Interviewer: The starting design is an 84-residue minibinder against a helix-turn-helix protein from Bacteroides thetaiotaomicron.

Target: MNDKDILVKIGTRIKELRIAKQMTQDNLAAKCNWDYQYVSRLESGNTNMTIKTIIKLCYALEVNLEDVFKNINI

Starting design: MSKLERAIRKLRELLREYGLLPEDPSEAEEDAIEALEKIFEKNGGKFSAKDLIALFIRQAAERGVDISVAEIFRMVEELLEEVR

Here is the predicted structure of the unmutated complex.
């Protein structure tokens, strides 16, 4: 699986979790102290993502780290 | 060599390669090896990608290393390939 495929899968999963928590992209961005465009790029897999970013998303979404990686098959 | 022994050897290589250990790492390696052994036991002699991802993220967080998600997945892929 190449780097872009990984980022798209994780971004899609973050979008699913955000929608399940009934949050808008603006709501999530505000909780993370990010701008809206950054959340949009994360969810589309169009930006690099580090573990600090994932941990911050987990706090903001009130989900476990394992929930982010639930559907990843390597 | 056993599946577990190959996994432990590969874990050491990956932790060193990706900068997740101090220069003289004995205690940190032991903690990571113990975590790997618990995953192996919990899963009936297998390694799940989800558990390995969590292991490597914990190691990076404890070391204060802001490693990329792509690097984490590469490490997991290499470990799973080693024990395949």
């Amino acid at each position: 699986m190449n780097d872009k495929d990984i980022l798209v899968k994780i971004g899609t999963r973050i979008k699913e979790l955000r929608i399940a928590k009934q949050m808008t992209q603006d709501n999530l961005a505000a909780k993370c102290n990010w701008d809206y465009q950054y959340v949009s790029r994360l969810e589309s897999g169009n930006t690099n993502m580090t573990i600090k970013t994932i941990i911050k998303l987990c706090y903001a979404l009130e989900v476990n780290l394992e929930d982010v990686f639930k559907n990843i098959n390597i | 060599m056993s599946k577990l022994e190959r996994a432990i050897r590969k874990l050491r290589e990956l932790l060193r390669e990706y900068g997740l250990l101090p220069e003289d790492p004995s205690e940190a390696e032991e903690d990571a090896i113990e975590a790997l052994e618990k995953i192996f036991e919990k899963n009936g002699g297998k390694f799940s990608a989800k558990d390995l991802i969590a292991l490597f993220i914990r190691q990076a967080a404890e070391r204060g290393v802001d490693i990329s998600v792509a690097e984490i997945f590469r490490m997991v892929e290499e470990l799973l390939e080693e024990v395949r």

How does it sit?

Designer: Binder helices 3 and 4 cover a hydrophobic patch that includes target I10, I51, L65, F69 and I74. The loop between them makes backbone hydrogen bonds to target M49 and I51. Every structure and binding effect here is a prediction model's presumably reasonable guess, not a measurement.

Interviewer: The first step is I53V, where binder helix 3 rests on target F69. Does the variant hold on as well as before?

Designer: Yes, just as well in the prediction. Valine still reaches target F69, so the extra methyl group seems dispensable. The parent sequence, meaning the best design so far, changes only with an improvement, so it keeps I53.

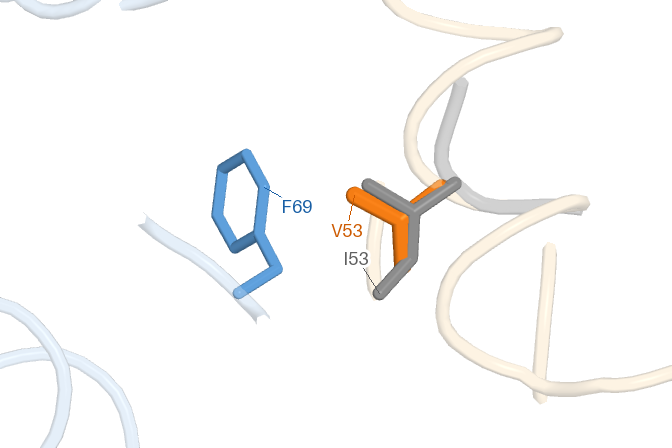
I53V beside target F69, with the old side chain gray, the new one orange and target residues blue. These views use one predicted model apiece and draw its polar contacts as dashes; the text goes by what most predictions agree on, which may be fewer bonds.

Interviewer: In helix 4, binder I72 grazes target I51 and binder E77 lies against target I74. True or false: I72V with E77D binds about as well as the parent sequence?

Designer: False; predicted binding is worse. The valine packs against target I51, but the aspartate hardly reaches target I74. Either shortening could be responsible.

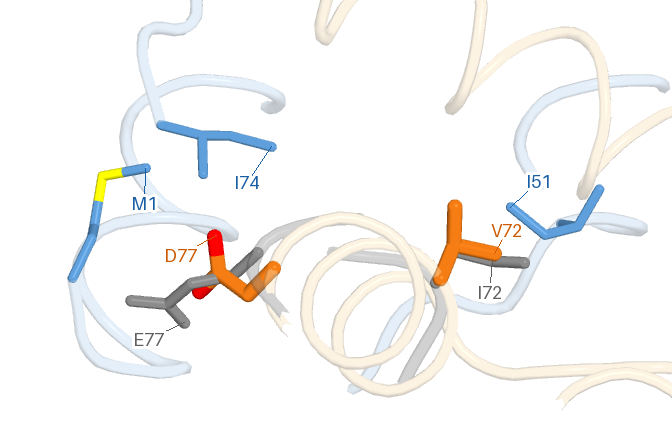
I72V and E77D with target M1, I51 and I74.

Interviewer: Binder A70, in helix 4, touches target D3. Would A70Q be preferred over the parent sequence?

Designer: Yes, it is predicted to bind far better and is carried forward. Glutamine still touches target D3, while binder R74 loses its salt bridge there. Binder K50 gains contact with target F69, and binder I53 with target I72. The interface may settle differently, though the contacts don't fully explain so large a gain.

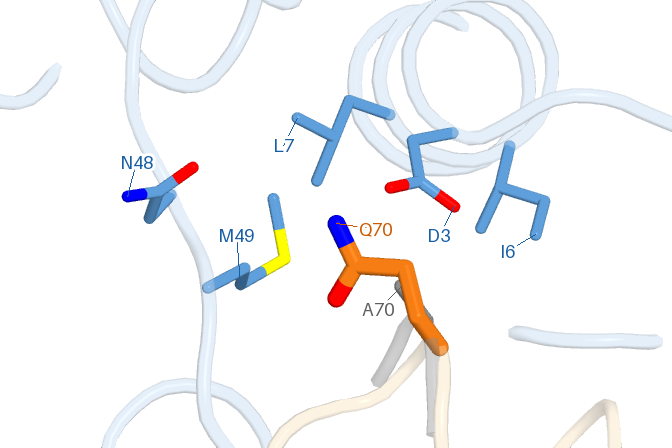
A70Q with target D3, I6, L7, N48 and M49.

Interviewer: Binder I53 now touches target F69 and I72, and binder Q70 meets target D3. How does I53L with Q70R look?

Designer: Poor; modelled binding deteriorates sharply. Leucine loses target I72, while arginine extends to target L7 and N48. The pair may undo the fit that came with glutamine.

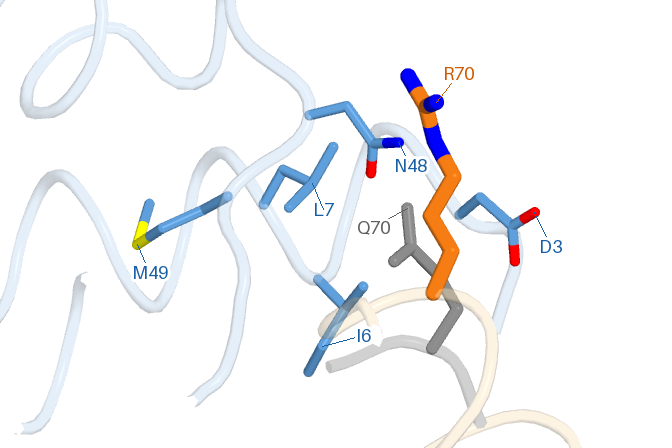
Q70R with target D3, L7 and N48.

Interviewer: Binder I57, in helix 3, nestles among target I51, I55, L65 and F69. Binder I67, in the loop, bonds to the backbone of target I51. Is I57F with I67W bad news?

Designer: Yes, very bad news for predicted binding. The backbone bond survives, and phenylalanine trades target I55 for I54. Two aromatic rings may be too bulky here.

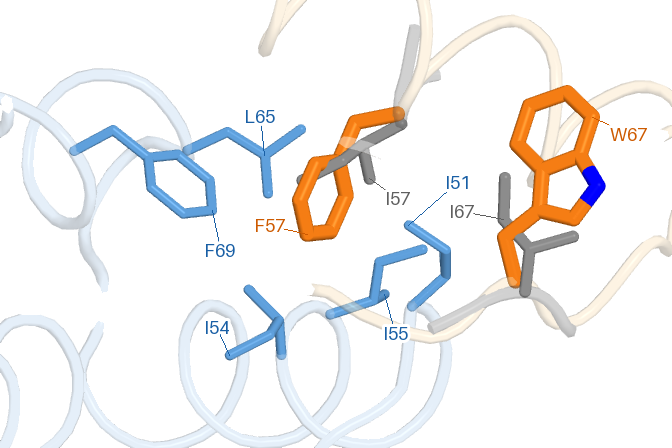
I57F and I67W with target I51, I54, I55, L65 and F69.

Interviewer: Next, I53D changes the contact with target F69 and I72, and V65L changes a loop residue grazing target I51. Is this variant worse?

Designer: Yes, it is computed to be far worse. The leucine makes a backbone bond to target K52, but the aspartate leaves the hydrophobic residues to hydrogen-bond with target N73. A charge probably suits that patch badly, though it isn't tested alone.

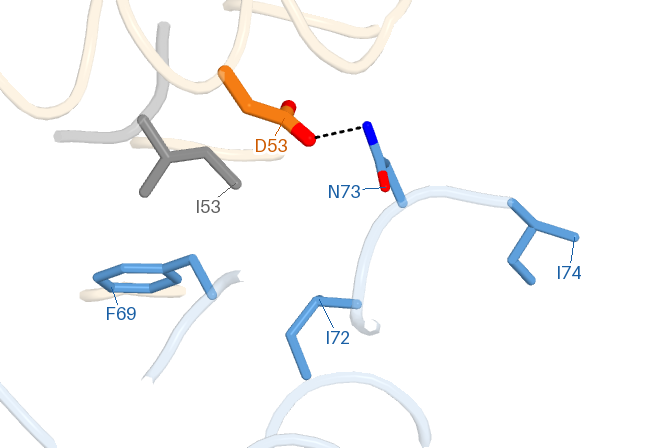
I53D with target F69, I72, N73 and I74.

Interviewer: Binder V65 skims target I51, while binder V69, in helix 4, packs against target I10, M49 and I54. With V65I and V69I, does the binder hold on as well?

Designer: Yes, and even better by prediction, so both join the parent sequence. Binder I69 keeps its backbone bond to target M49 and now reaches target F69. Binder I65 remains peripheral, so fuller packing at 69 is the likelier cause, though unproven.

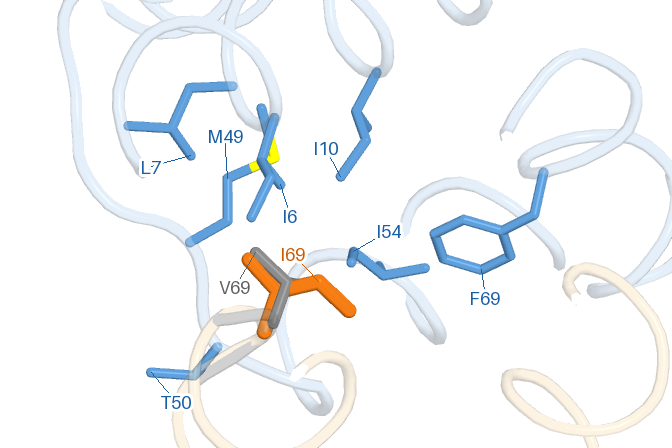
V69I with target I10, M49, I54 and F69.

Interviewer: Binder I65 hardly meets target I51, and binder I67 bonds to its backbone. True or false: I65R with I67G binds about like the parent sequence?

Designer: True, the predictions are about equal. Glycine keeps the backbone bond, which needs no side chain. Binder D66 gains a bond to target I51, perhaps offsetting packing that binder I57 loses there.

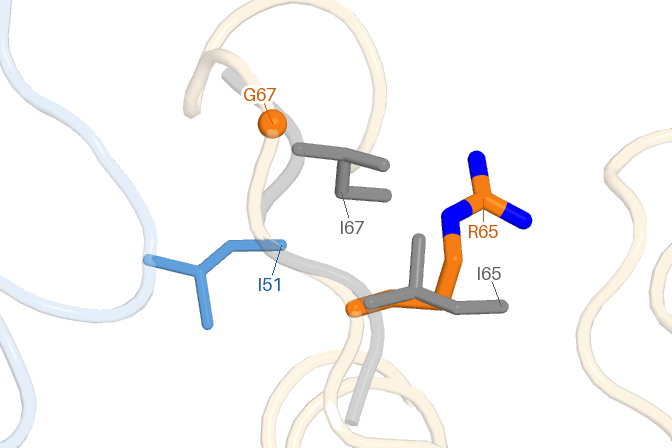
I65R and I67G with target I51.

Interviewer: In helix 3, binder A49 touches target I74, and binder A54 touches target L65 and E66. Would A49I with A54N be preferred?

Designer: No, the parent sequence is expected to bind far better. Isoleucine adds target N73, but asparagine scarcely meets target L65, and binder K50 loses target F69 and K70. Small residues may let this helix lie close.

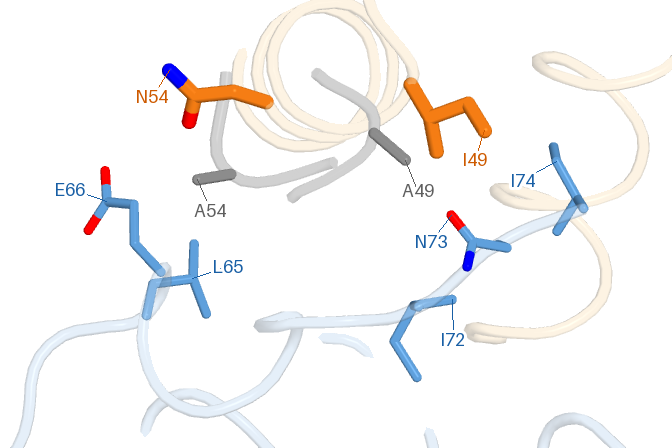
A49I and A54N with target L65, E66, N73 and I74.

Interviewer: Binder R58, in helix 3, leans on target L65 and forms a salt bridge with target E66. How does R58F look?

Designer: Poor; predicted binding weakens. Phenylalanine finds no stable contact with the target. Arginine probably fits because it offers both a long stem for packing and a positive charge for the glutamate.

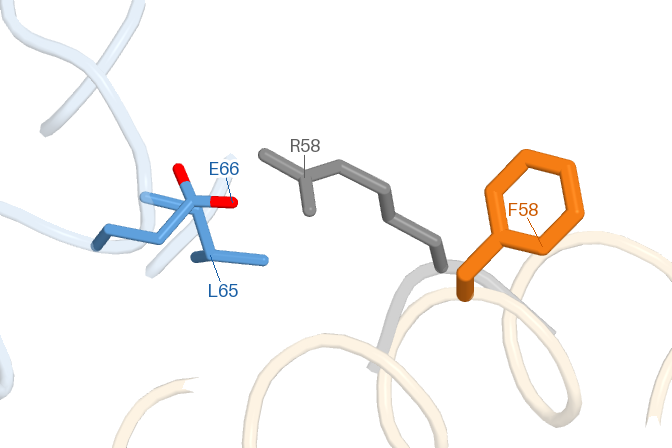
R58F with target L65 and E66.

Interviewer: Binder V76, in helix 4, sits against target I74. Is V76I bad news?

Designer: Yes, the predicted loss is large. Isoleucine still touches target I74, yet binder K50 again loses target F69 and K70. One added methyl group may shift a tight fit, though the local contact doesn't show why.

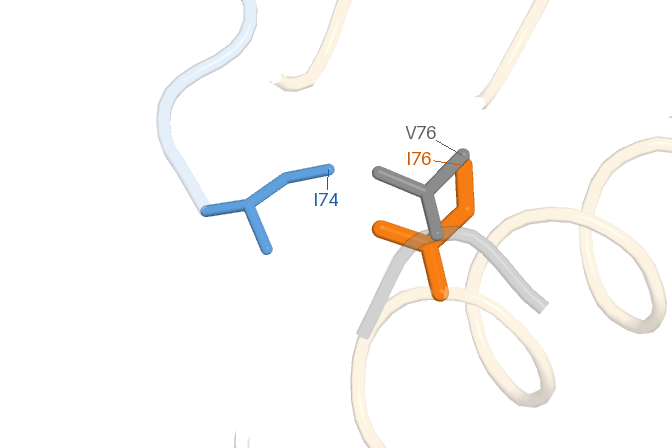
V76I with target I74.

Interviewer: Binder I72 touches target I51, and binder F73 spans target I6, I10, F69, I72 and I74. Is I72F with F73M worse than the parent sequence?

Designer: Yes, much worse in the model. The new ring adds target F69, while methionine loses target I10 and I72. Crowding at binder position 72 could matter, but its effect can't be separated from the thinner packing at 73.

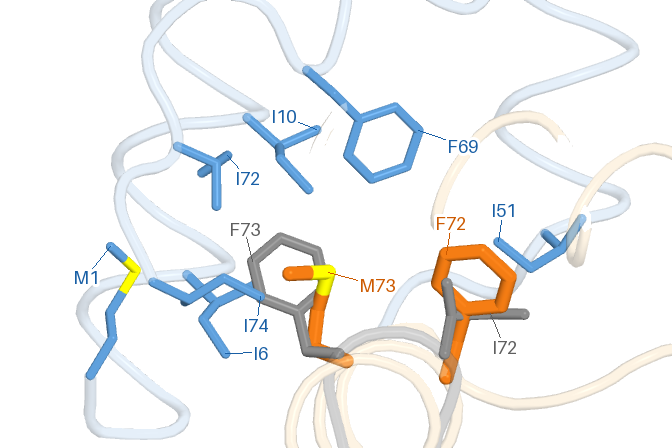
I72F and F73M with target I6, I10, I51, F69, I72 and I74.

Interviewer: Binder A54 lies on target L65 and E66, and binder I67 bonds to target I51. Does A54R with I67K hold on as well?

Designer: No, its predicted hold is far weaker, although arginine forms a salt bridge with target E66 and lysine keeps the backbone bond. Binder I53 and I57 both lose some packing, again suggesting little room at position 54.

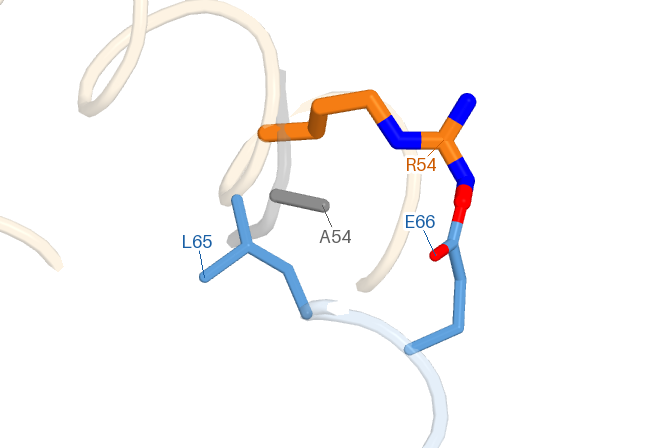
A54R with target L65 and E66.

Interviewer: Beside binder I67 and its backbone bond, binder S68 brushes target M49 and T50. True or false: I67M with S68P binds about like the parent sequence?

Designer: False; predicted binding improves, and both mutations are kept. Methionine retains the bond to target I51 and also packs against it. Proline makes little contact but may stiffen the loop. Either or both could help.

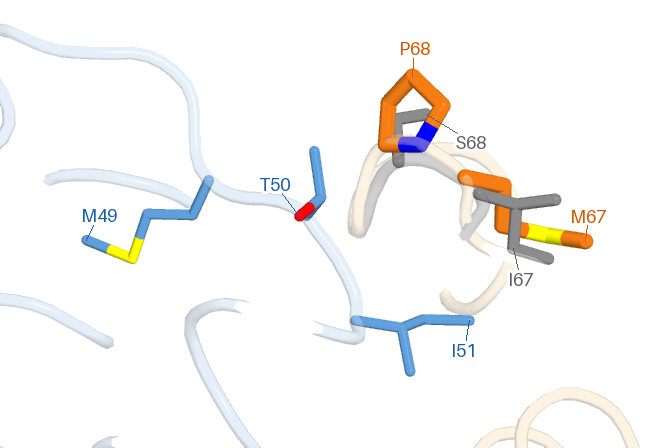
I67M and S68P with target M49, T50 and I51.

Interviewer: In helix 3, binder R58 engages target L65 and E66, and binder A60 just reaches target I51. Would R58M with A60I be preferred?

Designer: No, the parent sequence is predicted to bind better. Isoleucine packs against target I51 and methionine keeps target L65, but the salt bridge is gone. As with R58F, the charge appears to matter.

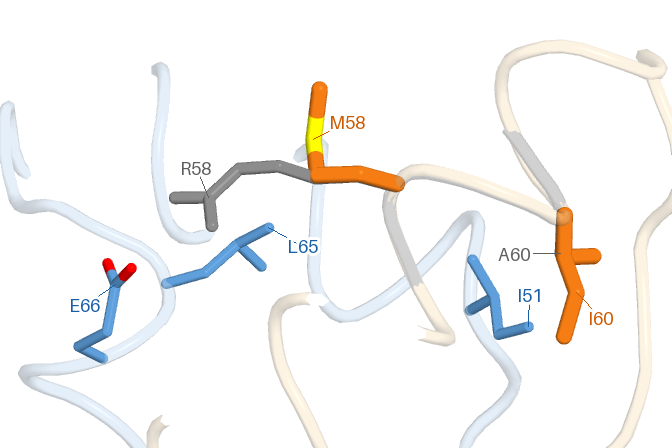
R58M and A60I with target I51, L65 and E66.

Interviewer: Binder A61, in helix 3, grazes target I55. Binder D66, in the loop, hydrogen-bonds to target T50 and the backbone of target I51 and K52. How does A61N with D66N look?

Designer: Unremarkable, with computed binding about unchanged. Binder N61 packs against target I55, while binder M67 loses its packing on target I51. Binder N66 keeps the hydrogen bonds, suggesting they don't need a charge.

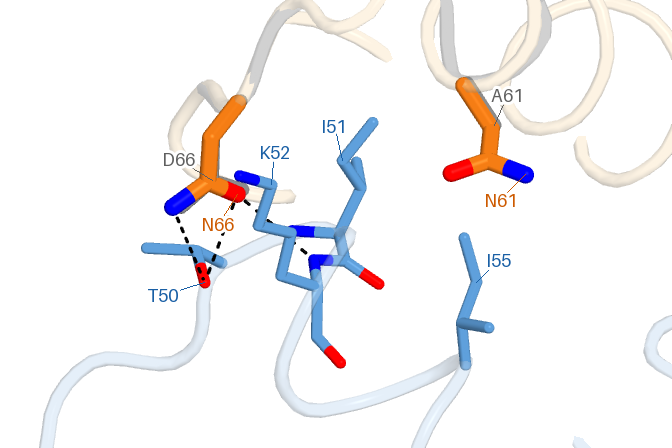
A61N and D66N with target T50, I51, K52 and I55.

Interviewer: Binder I53 and F73 both touch target F69 and I72, and the ring also reaches target M1, I6, I10 and I74. Is I53F with F73L bad news?

Designer: No, the prediction is neither good nor bad. Leucine retains only target M1 and I6, while binder F53 covers target I6, F69 and I72. The new ring may fill some of the vacated space.

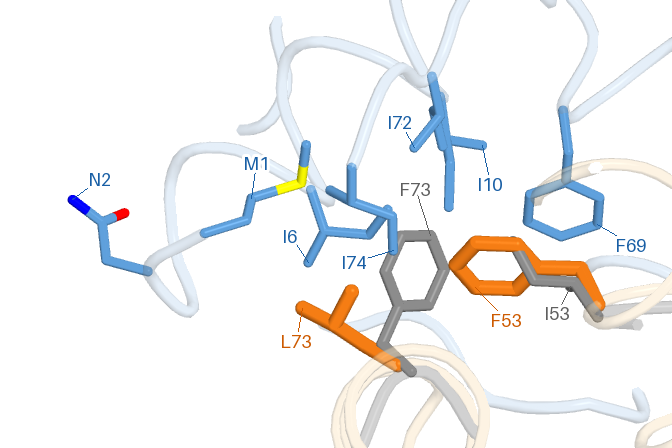
I53F and F73L with target M1, I6, I10, F69, I72 and I74.

Interviewer: Binder D51, in helix 3, sits near the like-charged target E66. Is D51E, paired with F73L at that broadly packed ring, worse than the parent sequence?

Designer: No, it is predicted to be equivalent. The glutamate hardly contacts target E66, and leucine packs only against target I6. So leucine is tolerated without a ring at binder position 53, although eased repulsion could be masking a cost.

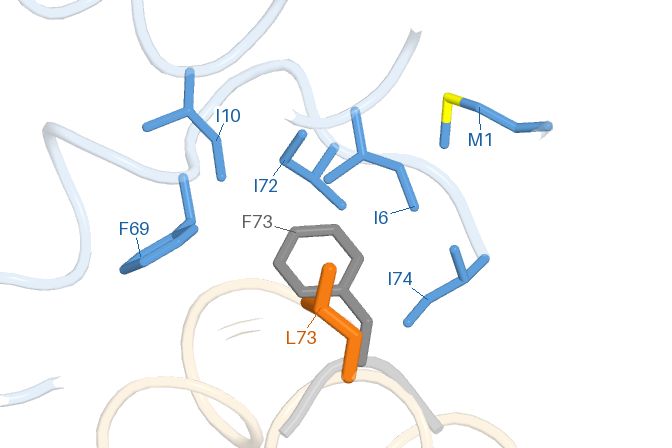
F73L with target M1, I6, I10, F69, I72 and I74.

Interviewer: Which design is best overall?

Designer: The one carrying V65I, I67M, S68P, V69I and A70Q. It is predicted to bind far better than the start, with a confidently modelled interface.

Final design: MSKLERAIRKLRELLREYGLLPEDPSEAEEDAIEALEKIFEKNGGKFSAKDLIALFIRQAAERGIDMPIQEIFRMVEELLEEVR

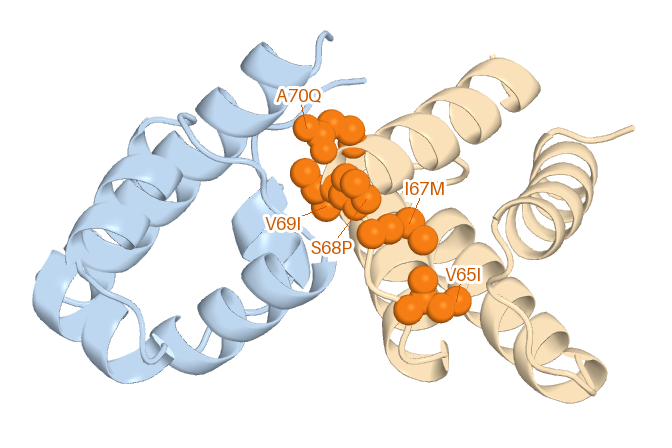
The final complex, with the target pale blue, the binder pale orange and side chains that differ from the start as orange spheres.

Interviewer: What does this target want from a binder?

Designer: The predictions favor closely fitted hydrophobic side chains at binder positions 53, 57, 69 and 73, gathered around target F69, with some latitude in size at 53 and 73. At the edges they favor binder Q70 beside target D3, the clearest single gain, and binder R58 paired with target E66. They also favor backbone bonds to target M49 and I51, with aspartate or asparagine at binder position 66 and the methionine and proline pair after it.

They disfavor removing the charge at binder position 58 or enlarging binder V76. Paired mutations also caution, less certainly, against a charge at binder position 53, larger residues at 49 and 54, aromatic rings at 57 and 72, and arginine at 70.